Researcher: Which surface of the target, a bacterial glutaredoxin, does this antibody Fv cover?

Modeller: The loop leading into its CGYC motif, the helix that follows, and parts of neighbouring loops and helices. All structures and outcomes here are computed, not measured, with each effect judged by comparing predicted interfaces.

Researcher: The target sequence is MPIVELYTSPFCGYCIVAKRLLVDRNLNYVEVDLSNEPNRRSEMLLRSGGSHTVPQIFINNKHVGGCNELRALDRSGELSKMIST

The starting Fv, numbered sequentially along each chain, is VH: QVQLVQSGAEVKKPGSSVKVSCKASGGTISDDVIGWVRQAPGQGLEWVGSVLAMFDFTNYARKFQGRVTITADKSSNIAYMELTSLRFEDTAVYYCARAPLTPDDFDGFRFTGALDVWGQGTTVTVSS VL: QSALTQPPSASGSPGQSVTISCTGTYNDVGYLKYVSWYQQHAGKVPKLMIFEVSKRPSGVPDRFSGSKSGNTASLTVSGLQAEDEADYYCSSAGTDGFAVVFGGGTKLTVL

Modelled complex:
Amino acid sequence: MPIVELYTSPFCGYCIVAKRLLVDRNLNYVEVDLSNEPNRRSEMLLRSGGSHTVPQIFINNKHVGGCNELRALDRSGELSKMIST
Amino acid sequence: QVQLVQSGAEVKKPGSSVKVSCKASGGTISDDVIGWVRQAPGQGLEWVGSVLAMFDFTNYARKFQGRVTITADKSSNIAYMELTSLRFEDTAVYYCARAPLTPDDFDGFRFTGALDVWGQGTTVTVSS
Amino acid sequence: QSALTQPPSASGSPGQSVTISCTGTYNDVGYLKYVSWYQQHAGKVPKLMIFEVSKRPSGVPDRFSGSKSGNTASLTVSGLQAEDEADYYCSSAGTDGFAVVFGGGTKLTVL
């Protein structure tokens, strides 16, 4: 049962796409909305090793990256394997 | 100078389907949100759904869920809206319109919902 | 019922200012972060007049202005002219799914 965390901003186009992918795969996720909690942007930077854009996606505390990296993980079948374990 | 040109008016019977096309010229539509908006006679504007072809992403207003399909053909630069099981109340002008995405240093691109280019509209009349 | 409430009508005399309100409900799209305004003359397609609450597209005169306070956005038309007689719609961007929510529209009459 994977723990999925996203750092997001409202109206972020890549965030909209990433969240749809997770919903389509029946993955629950915890969302850190940086418009509500702007001080947590530094947390995102630290956990992502310096990535300052949203979304930033973590699965079981491992940094996946942003929307493009999540889509690549899905296309390769690696995301499906994570769901199974 | 993006322009959106829509297919011609349609007269349909209840229970049938209609497919409206929206061809872009002067730019590509794959990177923009294309929204479909309708206006029944004497009524206001109503969002039907959106497509972002770059990501194969579509979304529909709850009211149209199950009856509407919105697609885009990136190679021909045409978006489509198909509405099935037509009813008399589906009589309206159907517009396609572009919402450009705004680059942002933090968000990659922002969706603001501003529809800056509109097609000329396609009148769909449902009558027996 | 629309999630954005506009008065059904507004009026003013030439040269005056008219303000049209757009009030969000707190249901699905109540933040009014990105508000747009459209002008639609009878039988014509809508035209974007204001975006991102207060910005004007190129070619829109500066007598059209937008603002927001709390959960209400406003369109102000100053120096009212006969050609401003039209229907005006506000819209708000949704936070999910590239949705757009429209207000019910306001018929502006120039007396």

The first step is VH p.Asp107Asn in CDR-H3, where the aspartate rests against target Cys12 and Val54. Should I worry about binding?

Modeller: No, the prediction leaves it about the same, so the starting design remains the incumbent, our best so far. The asparagine keeps Cys12, loses Val54 and hydrogen-bonds to target Ser9, while VH Phe106 gains target Leu34 and Val54. The charge seems dispensable.

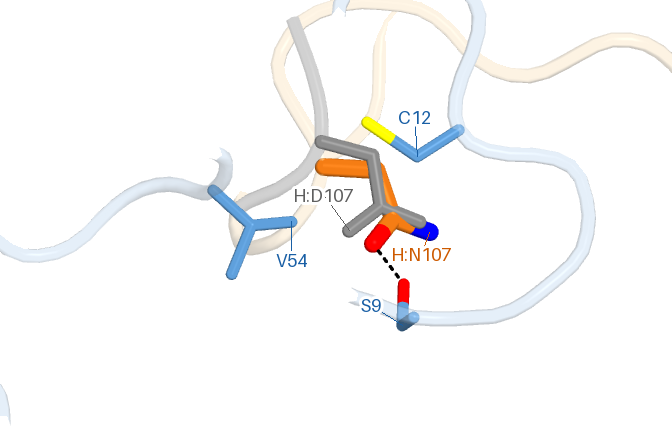
VH p.Asp107Asn beside target Ser9, Cys12 and Val54, with the old side chain gray, the new one orange and target residues blue. Dashes in these pictures mark polar contacts in a single prediction; the text counts only contacts that most of the models share.

Researcher: Characterise the outcome of VL p.Phe98Leu. This CDR-L3 ring lies on Gly13, Ile16 and Val17 of the target helix.

Modeller: Predicted binding is severely impaired, and the edit is dropped. Leucine reaches only Ile16. It is still hydrophobic, but probably lacks the breadth to cover the flat patch beside the glycine.

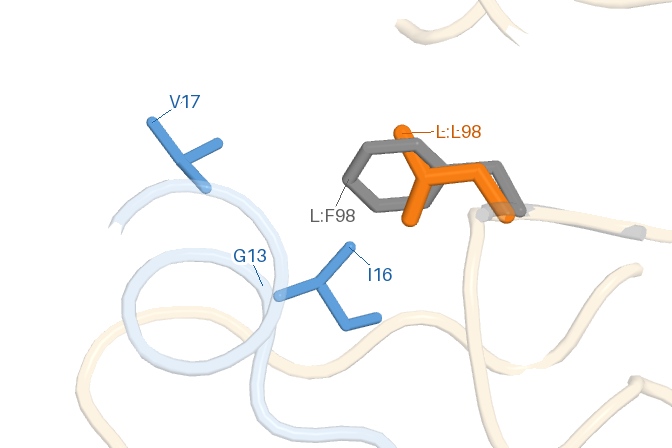
VL p.Phe98Leu with target Gly13, Ile16 and Val17.

Researcher: VH Phe111, in CDR-H3, makes a backbone hydrogen bond with target Phe11. Would p.Phe111Leu compromise the hold?

Modeller: Yes, the modelled hold weakens, so phenylalanine stays. Leucine keeps the bond and adds target Gly13 and Ile16, and VH Arg110 meets target Phe11. However, VL Phe98 loses Gly13 and Ile16, and VL Thr95 loses Phe11. The original ring may help position CDR-L3.

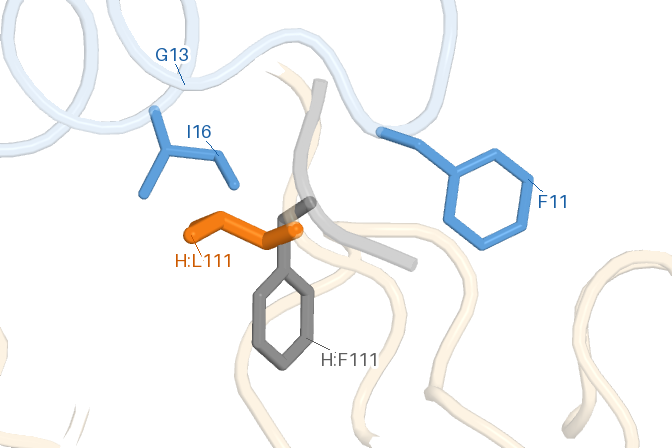
VH p.Phe111Leu with target Phe11, Gly13 and Ile16.

Researcher: In CDR-H2, VH Phe57 covers target Ile16, Val17 and Arg20. If we introduce p.Phe57Asp, should we expect improvement?

Modeller: No, expect a large decline, which leaves the incumbent in place. Aspartate forms a salt bridge with Arg20, but the packing disappears, as does the hydrogen bond from the VH Thr58 backbone to Arg20. An exposed ion pair probably cannot repay the loss of nonpolar cover.

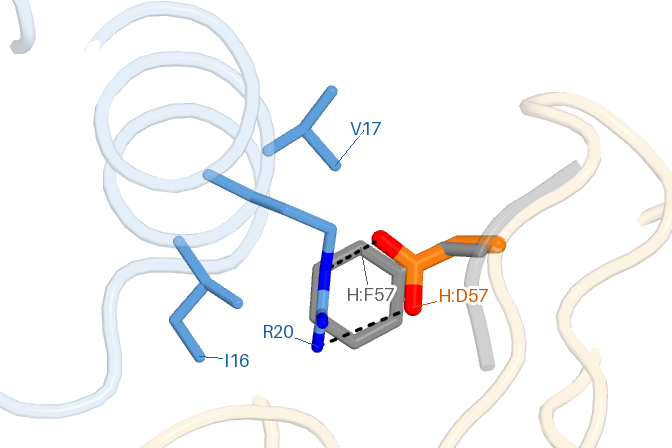
VH p.Phe57Asp with target Ile16, Val17 and Arg20.

Researcher: Back to VH Asp107, against target Cys12 and Val54. What's the outcome of p.Asp107Ser?

Modeller: A predicted improvement, making this the incumbent. Serine touches only Cys12, but VH Phe106 gains target Thr53 and Val54, and VL Thr95 gains a backbone hydrogen bond with target Phe11. Since asparagine also removes the charge without helping, serine's smaller size may be what lets the loops settle.

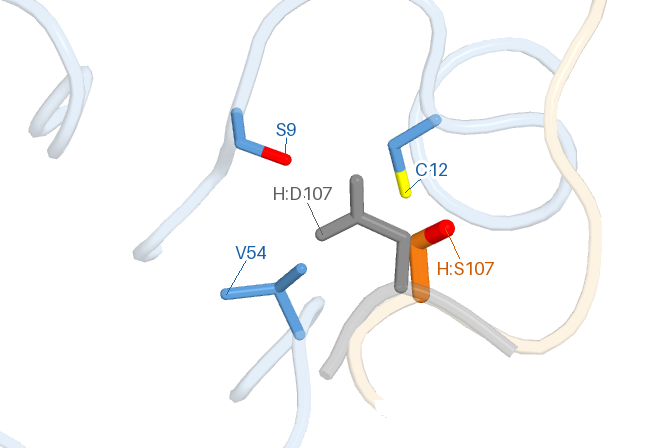
VH p.Asp107Ser with target Ser9, Cys12 and Val54.

Researcher: VH Phe106 now contacts target Arg41, His52, Thr53 and Val54, with a backbone hydrogen bond to Val54. Does the p.Phe106Lys variant lose affinity?

Modeller: Yes, the model predicts a loss, and the edit is discarded. The backbone bond survives, but the packing goes and lysine brings a positive charge near Arg41. Repulsion is a plausible cause.

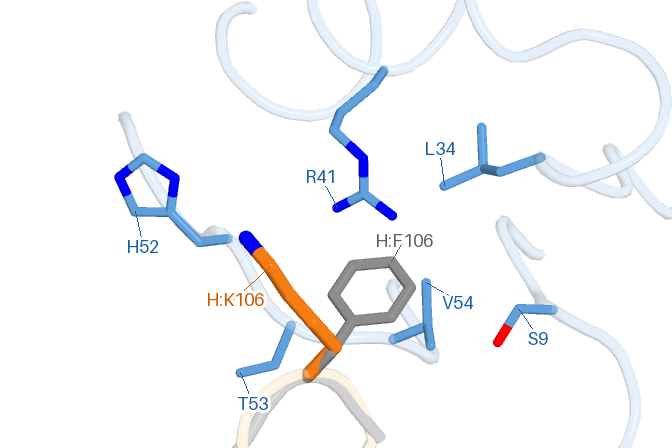
VH p.Phe106Lys with nearby target residues, including Arg41, His52, Thr53 and Val54.

Researcher: VL Thr95, in CDR-L3, touches target Pro10 and Phe11 and bonds to the latter's backbone. Is p.Thr95Ser cause for concern?

Modeller: No, it seems to leave predicted binding alone, and threonine is retained. Serine loses Pro10 but preserves both the bond and the contact with Phe11, suggesting that the methyl group adds little.

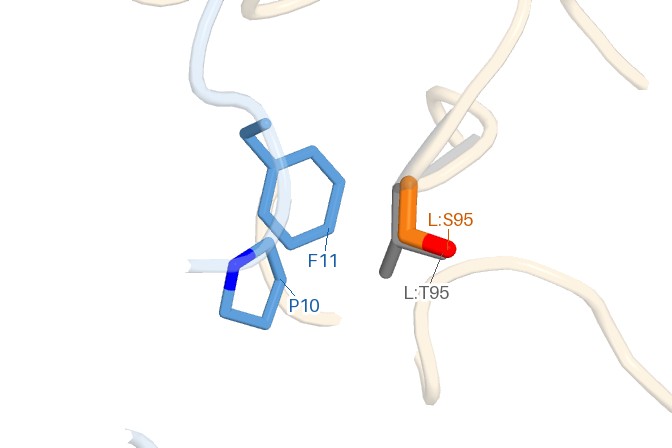
VL p.Thr95Ser with target Pro10 and Phe11.

Researcher: How would you characterise VH p.Asp32Phe? That CDR-H1 aspartate has no consistent contact with the target.

Modeller: Computed binding improves, and the edit joins the incumbent. The phenylalanine has no consistent target contact either, so the contacts don't explain the gain. An effect on loop shape is only a guess.

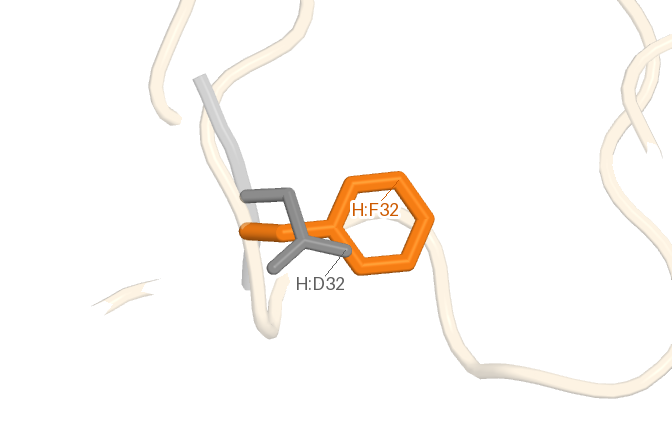
VH p.Asp32Phe, with no target residue near enough to draw.

Researcher: VL Gly94, in CDR-L3, just grazes target Phe11. Would p.Gly94Leu loosen the hold?

Modeller: Unlikely; the hold is predicted to tighten, so this is carried forward too. Leucine also only grazes Phe11. Replacing glycine might restrain the loop, though the contacts offer no explanation.

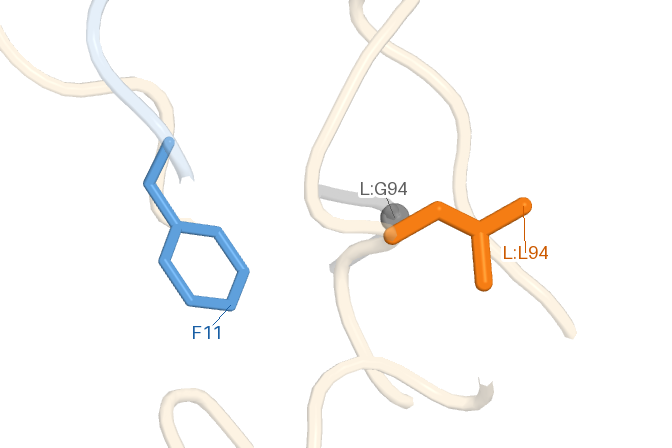
VL p.Gly94Leu with target Phe11.

Researcher: VH Phe55, in CDR-H2, sits on target Tyr14, Val17 and Arg71. Should we expect p.Phe55Leu to improve things?

Modeller: No, expect no meaningful change, so the incumbent stands. Leucine keeps Tyr14 and Val17 but loses Arg71. Its neighbours may compensate: VH Asp56 forms a salt bridge with Arg71, VH Phe57 picks up Val17, and VH Asn59 hydrogen-bonds to target Arg20.

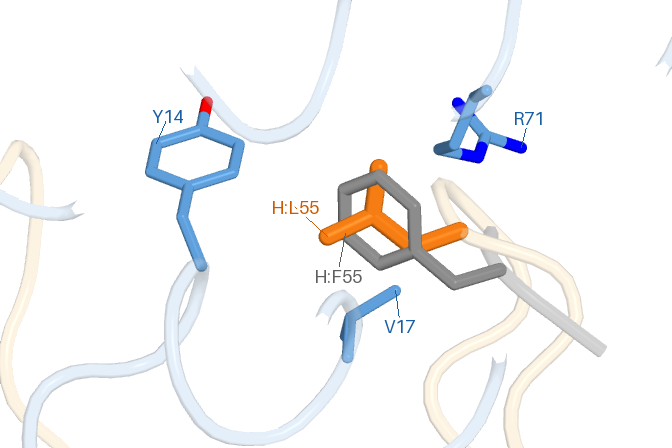
VH p.Phe55Leu with target Tyr14, Val17 and Arg71.

Researcher: What's the outcome of VL p.Gly30Ala, where the CDR-L1 glycine brushes target Phe11?

Modeller: No meaningful shift is predicted, and it isn't kept. The alanine does pack against Phe11, but other VL residues already surround that ring, so an extra methyl probably buries little.

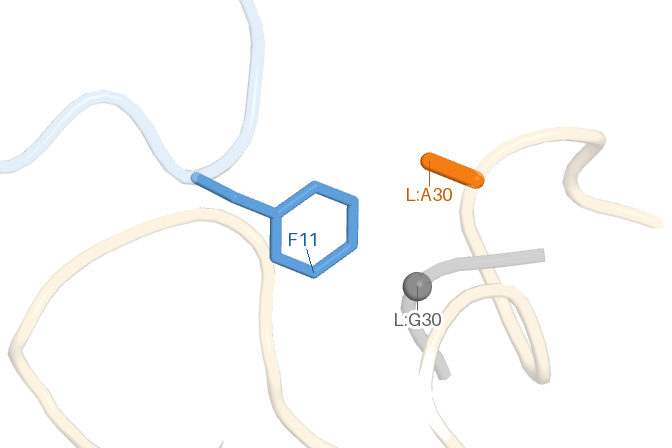
VL p.Gly30Ala with target Phe11.

Researcher: VH Gly108, in CDR-H3, makes glancing contact with target Tyr14. Does p.Gly108Ala cost affinity?

Modeller: Yes, predicted affinity falls, so glycine stays. Alanine makes fuller contact with Tyr14, which doesn't account for a loss. The loop may need a backbone shape that glycine adopts more easily.

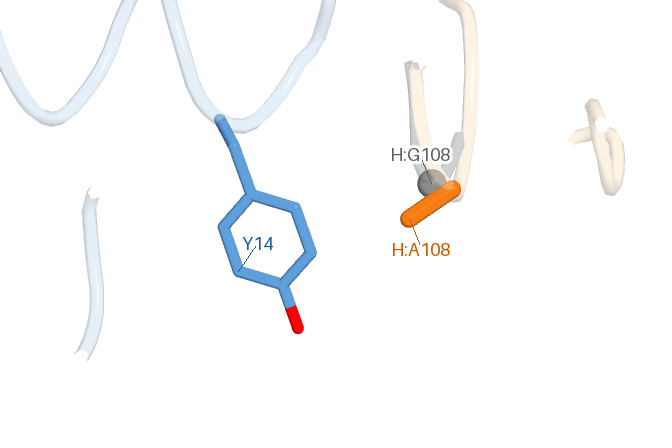
VH p.Gly108Ala with target Tyr14.

Researcher: The next step applies VH p.Phe57Asp to the current incumbent, where the ring touches target Ile16 and Arg20. Might it harm binding here?

Modeller: Yes, binding is predicted to worsen, though less sharply than before, and it is set aside. Aspartate now lies against Arg20 without a salt bridge and loses Ile16. Both results suggest this site prefers nonpolar bulk.

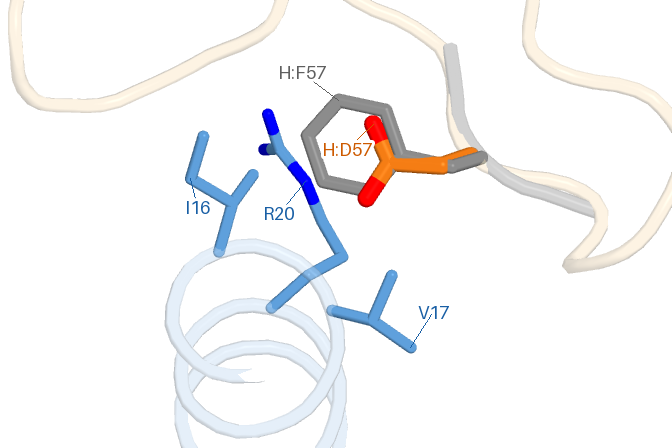
VH p.Phe57Asp in the updated incumbent, with target Ile16, Val17 and Arg20.

Researcher: Characterise VH p.Arg110Asn. This CDR-H3 arginine only skims target Phe11 and Gly13.

Modeller: Modelled binding is essentially unchanged, as is the incumbent. Asparagine settles against Phe11, and VH Phe106 gains target Leu34. The arginine's length and charge appear to matter little.

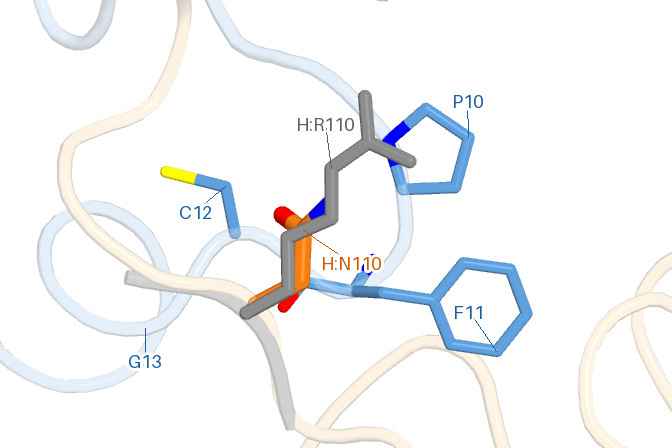
VH p.Arg110Asn with target Pro10, Phe11, Cys12 and Gly13.

Researcher: VH Phe106 still contacts target Arg41, His52, Thr53 and Val54, and bonds to the Val54 backbone. Would p.Phe106Ser compromise the hold?

Modeller: Unlikely; the predicted hold stays about the same, and the incumbent is retained. Serine keeps only the backbone bond. The ring therefore looks dispensable, which points to charge as lysine's likely problem, although that edit was made in an earlier incumbent.

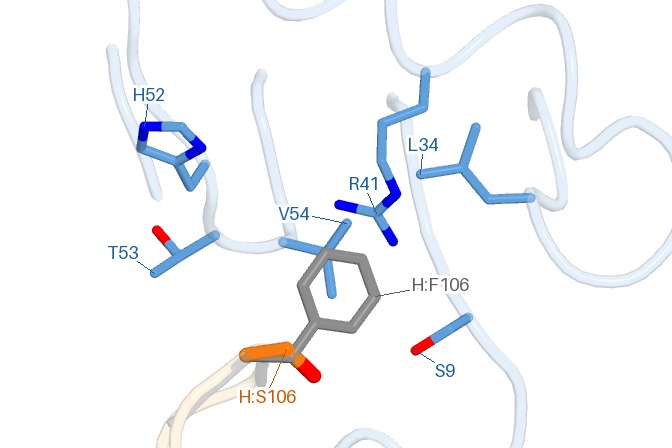
VH p.Phe106Ser with nearby target residues, including Arg41, His52, Thr53 and Val54.

Researcher: Which design comes out best overall?

Modeller: The one combining VH p.Asp107Ser, VH p.Asp32Phe and VL p.Gly94Leu. It is predicted to bind far better than the start, with a confidently modelled interface. Its sequence is VH: QVQLVQSGAEVKKPGSSVKVSCKASGGTISDFVIGWVRQAPGQGLEWVGSVLAMFDFTNYARKFQGRVTITADKSSNIAYMELTSLRFEDTAVYYCARAPLTPDDFSGFRFTGALDVWGQGTTVTVSS VL: QSALTQPPSASGSPGQSVTISCTGTYNDVGYLKYVSWYQQHAGKVPKLMIFEVSKRPSGVPDRFSGSKSGNTASLTVSGLQAEDEADYYCSSALTDGFAVVFGGGTKLTVL

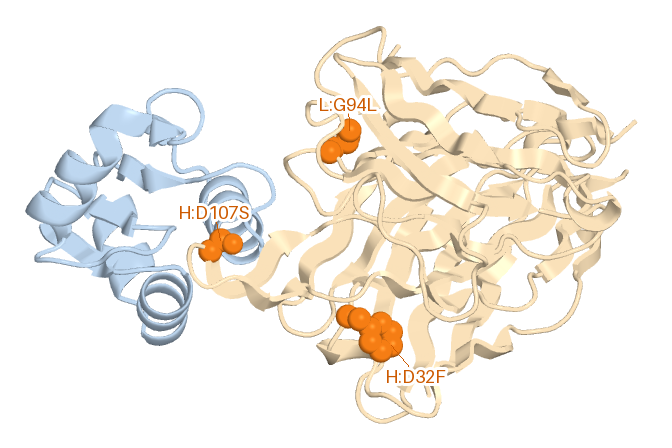
The final complex, with the target pale blue, the binder pale orange and side chains that differ from the start as orange spheres.

Researcher: So what does this target want from a binder?

Modeller: The predictions favor broad hydrophobic cover on the helix carrying target Gly13, Ile16 and Val17, supplied by VL Phe98 and VH Phe57. They also favor phenylalanine at VH 111, perhaps as a support, while VH 55 accepts phenylalanine or leucine.

Backbone hydrogen bonds tie VH 106 to target Val54, VH 109 to Gly13, VH 111 and VL 95 to Phe11, and VH 58 to Arg20. VL Lys33, Tyr34 and Ala93 surround target Phe11, and VL Asp96 pairs with target Lys19, though none of those side chains is varied.

The predictions prefer a small neutral serine at VH 107 and glycine at VH 108, along with VH Phe32 and VL Leu94 for reasons the contacts don't reveal. They argue against positive charge near target Arg41, aspartate at VH 57, and shrinking VL 98 or VH 111 to leucine. An added contact alone is no reason to expect tighter binding.